# Designing a nanobody against 8-oxo-dGTP diphosphatase

The target, 8-oxo-dGTP diphosphatase: MGTIRVVCGVIFNEGRILLCRRKPEKSLGGYWEFPGGKIEVGETEEESLYRELQEELGIRVEIERYFKSVVHDYDGFTIELIAYICRSGQSVCVLTDHDEYQWVDKSELLNWKLAPADVPIANELCFMEQKMREG

The starting nanobody: QLQLVESGGGLVQAGGSLRLSCTASGFADRMGWFRQGPGKEREFVASIFWDDGFTYYADSVKGRFTISRDNAKNTLYLQMNSLKSEDTAVYYCAAERITEPFLRDEWQYWGKGTRVTVSS

Predicted starting complex, target first:
């Protein structure tokens, strides 16, 4: 019913977060995003995320938890971008929908030319309070 | 609506040069060129971000084609040098506005195209 659901991973490796740049020939080409894709019929959000990350980047992740959804209402339809916190011990093995990737410090996310839907996710991450590490 | 009008196509001998233009009726965040050869699918040629001028090129045209813009005229250019018969195609100007919804893999606005024929 007019809502397109997209899942993405906020993927941590050694305290840094993965950003990927969309191939120039695609819509929003040259913009950076948290990797993911559209949820297919019959998939859960987590199933879709596992599939998309394997297909696009060749990586396996551990999904820790739901993080945030960004809903954009446009004339005639709605986009819902659903972000999950993930961890990976792997580096990117392939690039199919992207032409570049970078592991970035959380505090630097907003310095990147992010796709519009990814900006609110990055903004919340920049101000996210870290778990207390000292006792 | 954003209107895009290409010009500058024509017949040129292999090894020659041609300059395409595309005039936009309003603002675009980035613009680019695609082409479609006879019996082939449309393919990316080059793009440019309107604000900072950063460019991308398909491998098949790197070193031979140069994309550029004139902000004052809202005009996009494609300088095509060292043309080959494989460059024969209809060339399409395309544009995007990031403030509009992007739900597809394709760019939002397209011109009608201008034909380039490279002869031996």
């Amino acid at each position: 019913m007019g809502t397109i659901r997209v899942v993405c991973g906020v993927i941590f490796n050694e305290g840094r977060i993965l950003l990927c740049r969309r191939k120039p020939e695609k819509s929003l080409g040259g913009y950076w995003e948290f990797p993911g894709g559209k949820i297919e019929v019959g998939e859960t959000e987590e199933e879709s995320l596992y599939r998309e990350l394997q297909e696009e980047l060749g990586i396996r992740v551990e999904i820790e938890r739901y993080f945030k959804s960004v809903v954009h209402d446009y004339d005639g339809f709605t986009i819902e971008l659903i972000a999950y916190i993930c961890r990976s011990g792997q580096s990117v093995c392939v690039l199919t929908d992207h032409d570049e990737y970078q592991w970035v410090d959380k505090s630097e996310l907003l310095n990147w030319k992010l796709a519009p839907a990814d900006v609110p996710i990055a903004n919340e991450l920049c101000f996210m309070e870290q778990k207390m590490r000292e006792g | 609506q954003l209107q895009l009008v290409e010009s500058g196509g024509g017949l040129v001998q292999a090894g020659g040069s041609l300059r395409l233009s595309c005039t936009a009726s309003g603002f675009a965040d980035r613009m680019g060129w695609f082409r479609q050869g006879p019996g082939k699918e449309r393919e990316f040629v080059a793009s440019i971000f309107w604000d900072d001028g950063f460019t991308y090129y398909a491998d098949s045209v790197k070193g031979r084609f140069t994309i550029s813009r004139d902000n004052a005229k809202n005009t996009l250019y494609l300088q095509m040098n060292s043309l080959k018969s494989e460059d024969t195609a209809v060339y399409y100007c395309a544009a995007e506005r990031i403030t509009e919804p992007f739900l597809r893999d394709e760019w939002q606005y397209w011109g009608k195209g201008t034909r380039v024929t490279v002869s031996s």

The site includes a target loop from Pro24 to Gly29, neighbouring Tyr31 and Lys113, and a largely nonpolar surface containing Ile4, Tyr74, Phe77 and Ile79. The binder meets it with framework residues and its three binding loops, CDR1 to CDR3. Numbering is sequential along each chain rather than by an antibody scheme.

All structures and effects on binding here are computed predictions, not laboratory measurements. Each variant mutates the binder and is compared with the working design, the best so far.

## CDR1, CDR2 and the tip of CDR3

Tyrosine in place of Arg30, glutamine in place of Asp52 and leucine in place of Tyr56 are predicted to make the nanobody bind far worse. Arg30, in CDR1, hydrogen-bonds to the backbone of target Pro24 and Lys26. In CDR2, Asp52 grazes target Lys113, and Tyr56 lies against target Arg21, Pro24 and Gly30. The variant cannot be placed reliably, so lost arginine bonds are only a possible cause.

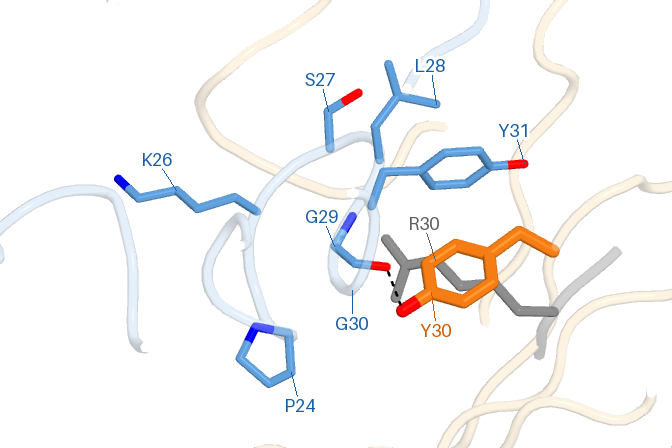
Tyrosine in place of Arg30 near target Pro24 and Lys26, with the old side chain gray, the new one orange and target residues blue. In every panel, a dashed line is a polar contact in that particular model; the text follows the consensus of the predictions, so the two can differ.

Introducing leucine in place of Phe49 and histidine in place of Phe102 lowers predicted binding. Phe49, in CDR2, rests on target Gly30, Tyr31 and Lys113, and Phe102, in CDR3, on target Leu28. A smaller or more polar side chain may pack less well, but the new arrangement is uncertain.

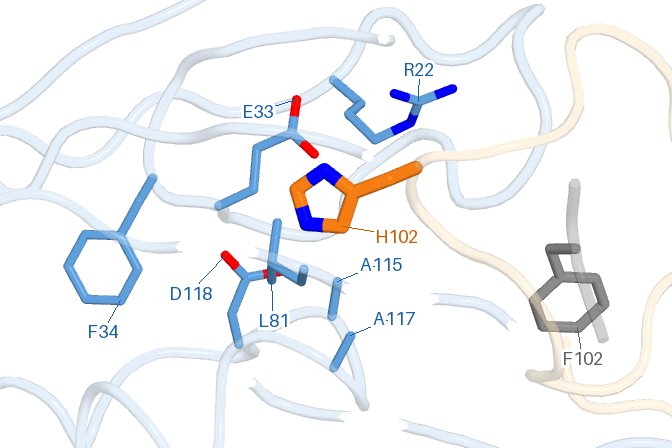
Histidine in place of Phe102, laid onto the earlier design's pose, near target Arg22, Ala115 and Ala117.

With leucine in place of Phe49, serine in place of Pro101 and methionine in place of Phe102, predicted affinity falls sharply. Pro101 has no stable contact to lose, which casts suspicion on removing the same two rings, although no dependable pose emerges to confirm it.

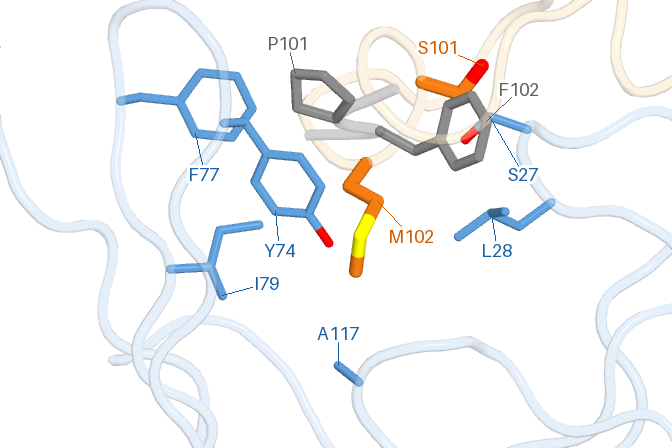
Methionine in place of Phe102 and serine in place of Pro101, near target Leu28, Tyr74 and Ile79.

Tyrosine in place of both Phe49 and Phe102, with isoleucine in place of Tyr56, makes the modelled nanobody bind better, and this becomes the working design. Tyr49 still packs against target Tyr31 and adds a hydrogen bond to the Gly29 backbone, plausibly through its hydroxyl. Ile56 keeps target Pro24 and Gly30, while Tyr102 moves from target Leu28 to Val6 and Ile79.

The whole binder shifts too: Asp52 gains a salt bridge to target Lys113 and Phe54 meets target Gly30 and Tyr31, while Arg30 and Glu96 give up some loop contacts. No single mutation can take the credit.

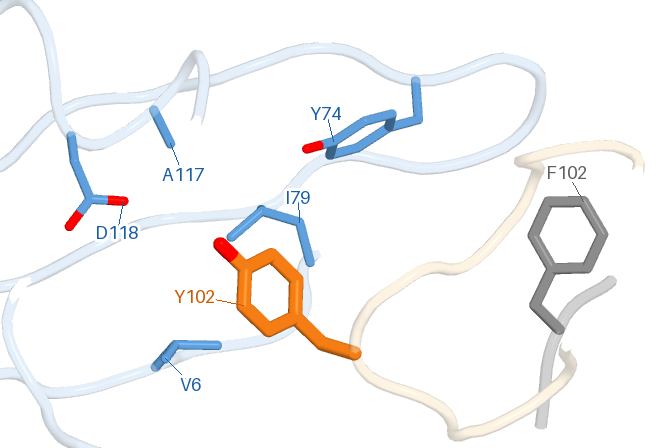
Tyrosine in place of Phe102 near target Val6 and Ile79, with the old binder laid onto the new pose.

Introducing glycine in place of Asp52, tyrosine in place of Phe54 and histidine in place of Glu106 greatly lowers expected binding. Glycine cannot keep the salt bridge. Phe54's packing around target Tyr31 and Glu106's against target Lys26 and Ser27 may also suffer, but the pose is too uncertain to tell.

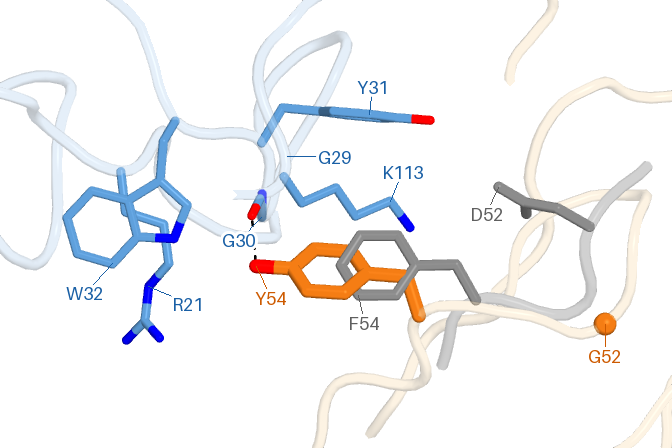
Tyrosine in place of Phe54 and glycine in place of Asp52, near target Tyr31 and Lys113.

## CDR3 along the target loop and nonpolar surface

With alanine in place of Pro101 and aspartate in place of Glu106, predicted affinity rises, and both mutations are kept. Ala101 retains target Leu28 but releases Tyr74, which binder Thr99 picks up. Asp106 trades packing for a backbone hydrogen bond with target Ser27, and binder Glu96 regains its bond to the target Leu28 backbone. The smaller residues may let CDR3 settle more closely.

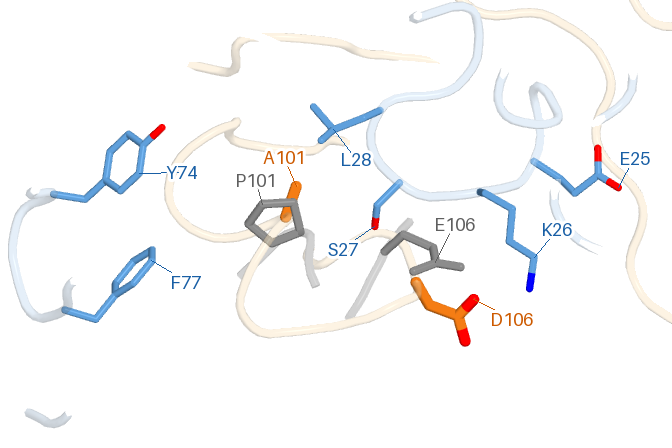
Alanine in place of Pro101 and aspartate in place of Glu106, near target Ser27, Leu28 and Tyr74.

Phenylalanine in place of Leu103 and leucine in place of Gln108 are expected to make the nanobody bind worse. Leu103 touches target Ile4 and Phe77 and forms a backbone hydrogen bond with Lys38. The ring adds target Val6 and Ile79 but lacks that bond, and binder Asp105 loses one with target Ser27. Position 108 has little contact either way. The added packing may not repay the lost bonds.

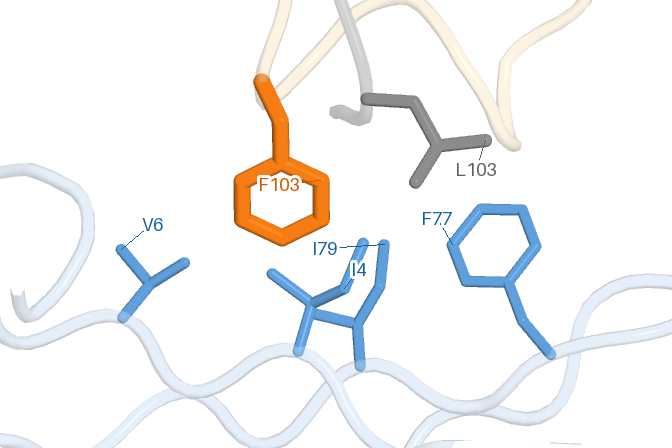
Phenylalanine in place of Leu103 near target Ile4, Val6, Phe77 and Ile79, with the old binder laid onto the new pose.

Introducing proline in place of Arg30, glutamine in place of Ala101 and threonine in place of Gln108 sharply lowers computed binding. Proline cannot donate arginine's hydrogen bonds, and glutamine may crowd target Leu28. Without a trustworthy pose, both remain inferences.

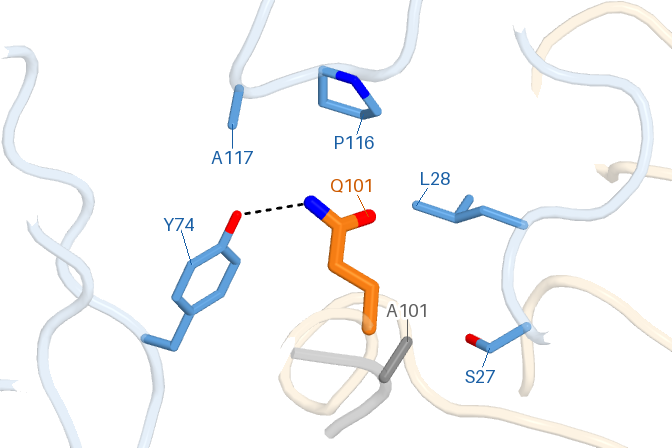
Glutamine in place of Ala101, near target Ser27, Leu28 and Tyr74.

## Charged positions and their neighbours in CDR2 and CDR3

With tyrosine in place of Asp52 and leucine in place of Arg104, predicted affinity drops steeply. Leu104 preserves arginine's backbone bond with target Ser27, whereas Tyr52 loses the salt bridge to target Lys113 and finds no lasting partner. The missing charge pair is the likelier cause.

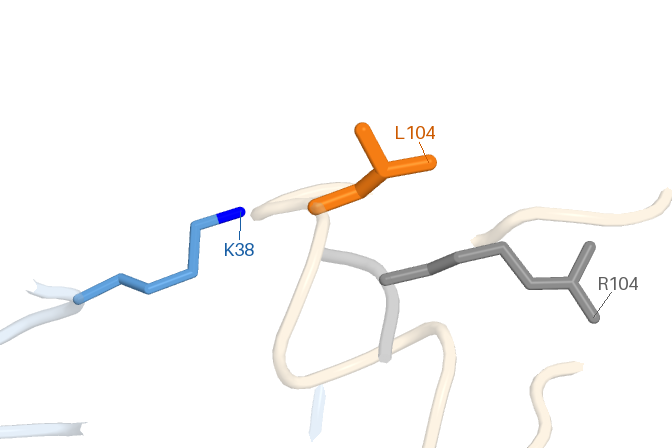
Leucine in place of Arg104, near target Lys38.

Phenylalanine in place of Glu96 and isoleucine in place of Glu100 make the modelled nanobody bind far worse. Position 100 only brushes target Phe77, before and after. Phe96 still touches target Ser27, but its ring cannot hydrogen-bond to the Leu28 backbone. Binder Asp105 and Asp106 also lose bonds with Ser27, suggesting a disturbed polar network.

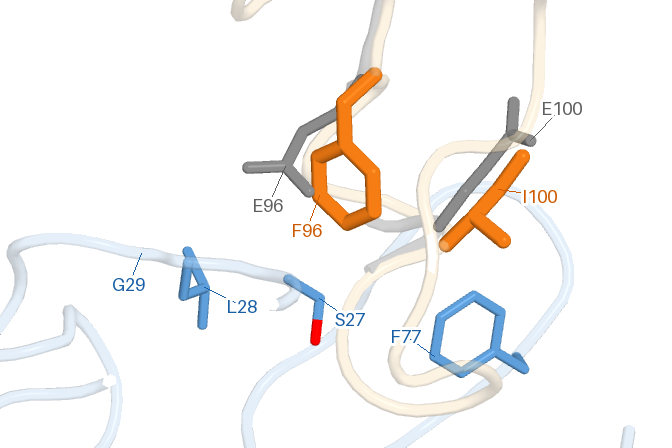
Phenylalanine in place of Glu96 and isoleucine in place of Glu100, near target Ser27, Leu28 and Phe77.

Introducing isoleucine in place of Asp52 and glutamine in place of Arg104 lowers predicted binding. The backbone bond at 104 again survives, while uncharged Ile52 merely skims target Tyr31 and Lys113. This too points to the salt bridge.

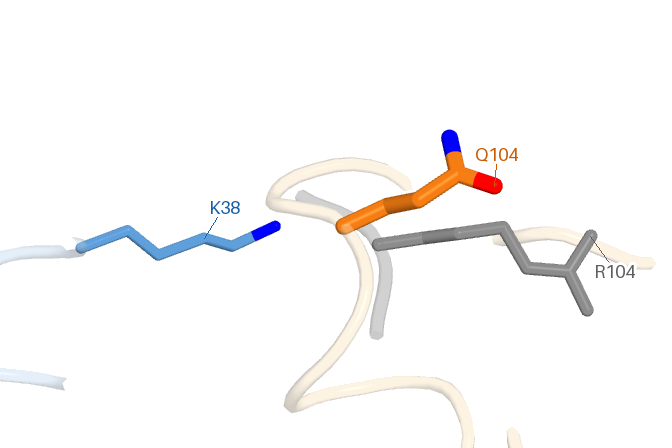
Glutamine in place of Arg104, near target Lys38.

With proline in place of Thr99 and serine in place of Arg104, computed affinity goes up, and both join the working design. Each keeps its predecessor's target partners, Tyr74 and Phe77 for position 99 and Ser27 for 104. Binder Ala101 gains a backbone bond with Ser27 as Asp105 and Asp106 each lose one. Proline may stiffen CDR3 in a useful shape. Asp105 also forms a salt bridge with target Arg22, near the like-charged Asp97, but this appears in the two preceding variants as well and cannot alone explain the gain.

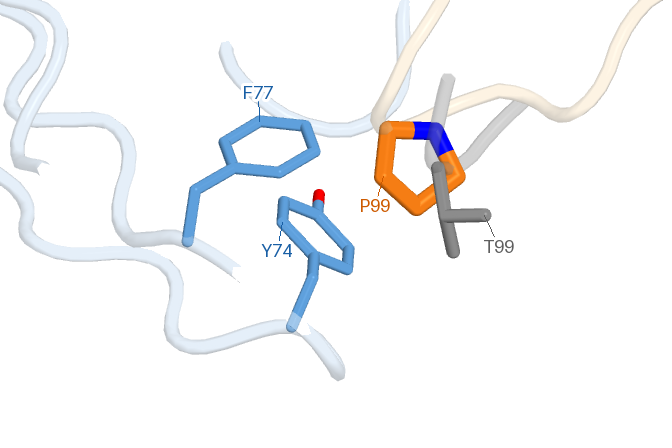
Proline in place of Thr99, near target Tyr74 and Phe77.

Histidine in place of Glu100 and glycine in place of Ala101 make little difference to predicted binding, so the working design stays. Position 100 remains at the fringe of target Phe77. Gly101 loses target Leu28 but keeps the Ser27 bond, suggesting that alanine's methyl group matters little.

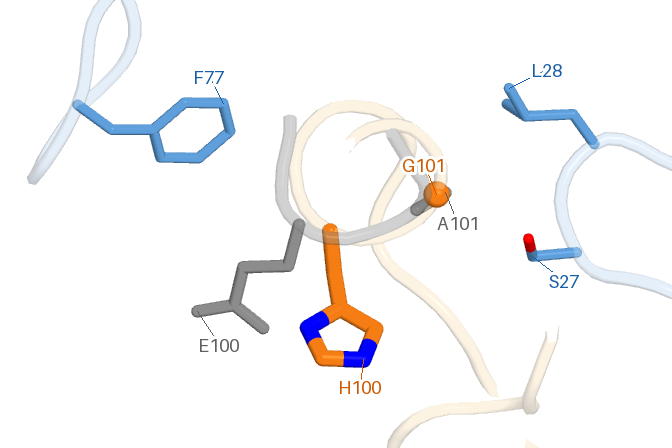
Glycine in place of Ala101 and histidine in place of Glu100, near target Ser27, Leu28 and Phe77.

## Around target Tyr31, Tyr74 and Ile79

Introducing glutamate in place of Tyr49 and leucine in place of Ile98 reduces expected binding. Glu49 hydrogen-bonds to target Tyr31 but gives up the Gly29 backbone, and Leu98 leaves target Leu28 and Pro116 for Tyr31. Binder Arg30 also loses its bond to target Pro24, so the hold on the loop may loosen.

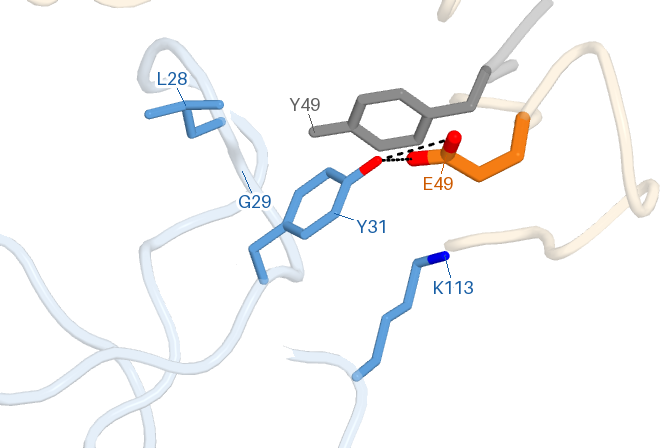
Glutamate in place of Tyr49, near target Gly29, Tyr31 and Lys113.

With tryptophan in place of Tyr49 and phenylalanine in place of Pro99, predicted affinity is far lower. Trp49 touches target Leu28, Tyr31 and Lys113 without the Gly29 bond. Phe99 leaves target Phe77 and reaches His72, Ile79 and Pro116. The bulk may displace neighbours, since binder Tyr102 loses a hydrogen bond to target Ala117 and Asp105 loses its salt bridge.

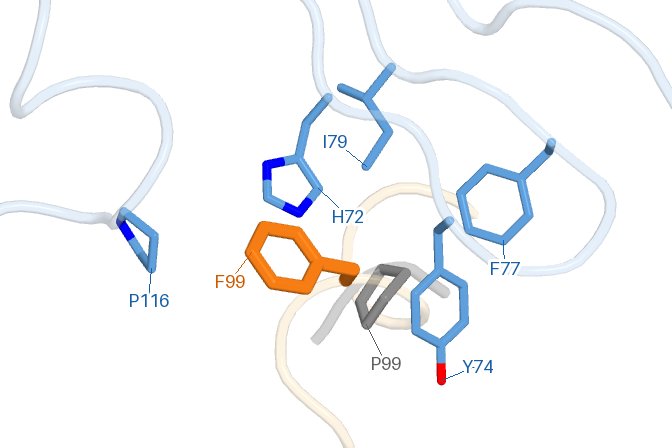
Phenylalanine in place of Pro99, near target His72, Tyr74, Ile79 and Pro116.

Tyrosine in place of Arg30 and phenylalanine in place of Tyr102 are predicted to make the nanobody bind worse. Tyr30 makes only glancing contact where arginine bonds to the target loop. Phe102 keeps target Ile79 and gains Val6 and a backbone bond with Lys38, but has no hydroxyl for the Ala117 backbone. Either loss could be responsible.

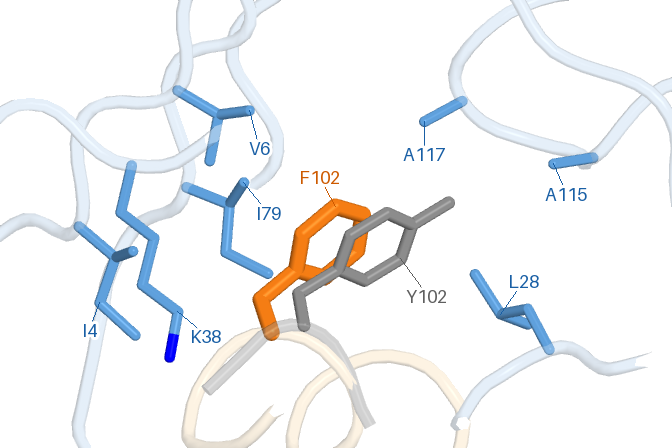
Phenylalanine in place of Tyr102, near target Val6, Lys38, Ile79 and Ala117.

## The whole interface

The best design overall: QLQLVESGGGLVQAGGSLRLSCTASGFADRMGWFRQGPGKEREFVASIYWDDGFTIYADSVKGRFTISRDNAKNTLYLQMNSLKSEDTAVYYCAAERIPEAYLSDDWQYWGKGTRVTVSS

It carries Tyr49, Ile56, Pro99, Ala101, Tyr102, Ser104 and Asp106. Its interface is modelled with confidence, and it is predicted to bind far better than the starting nanobody.

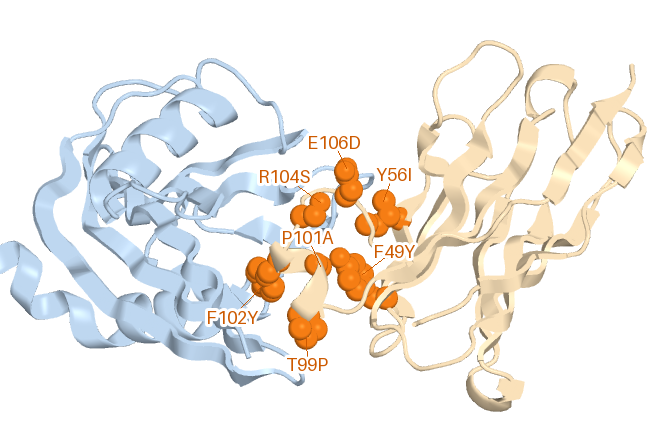
The final complex, with the target pale blue, the binder pale orange and side chains that differ from the start as orange spheres.

The predictions favor a binder that hydrogen-bonds to the target loop's backbone through Arg30, Tyr49, Glu96 and Trp107, and pairs Asp52 with target Lys113. In CDR3 they favor moderate nonpolar side chains at 98 and 103, proline at 99, a small residue at 101, and tyrosine at 102, which both packs and hydrogen-bonds. Positions 100 and 104 appear less dependent on their side chains.

Because the mutations come in groups, these preferences are inferences. The predictions argue against removing Arg30 or the charge at 52, and against bulkier rings at 49, 96, 99 or 103, where added size comes with lost hydrogen bonds.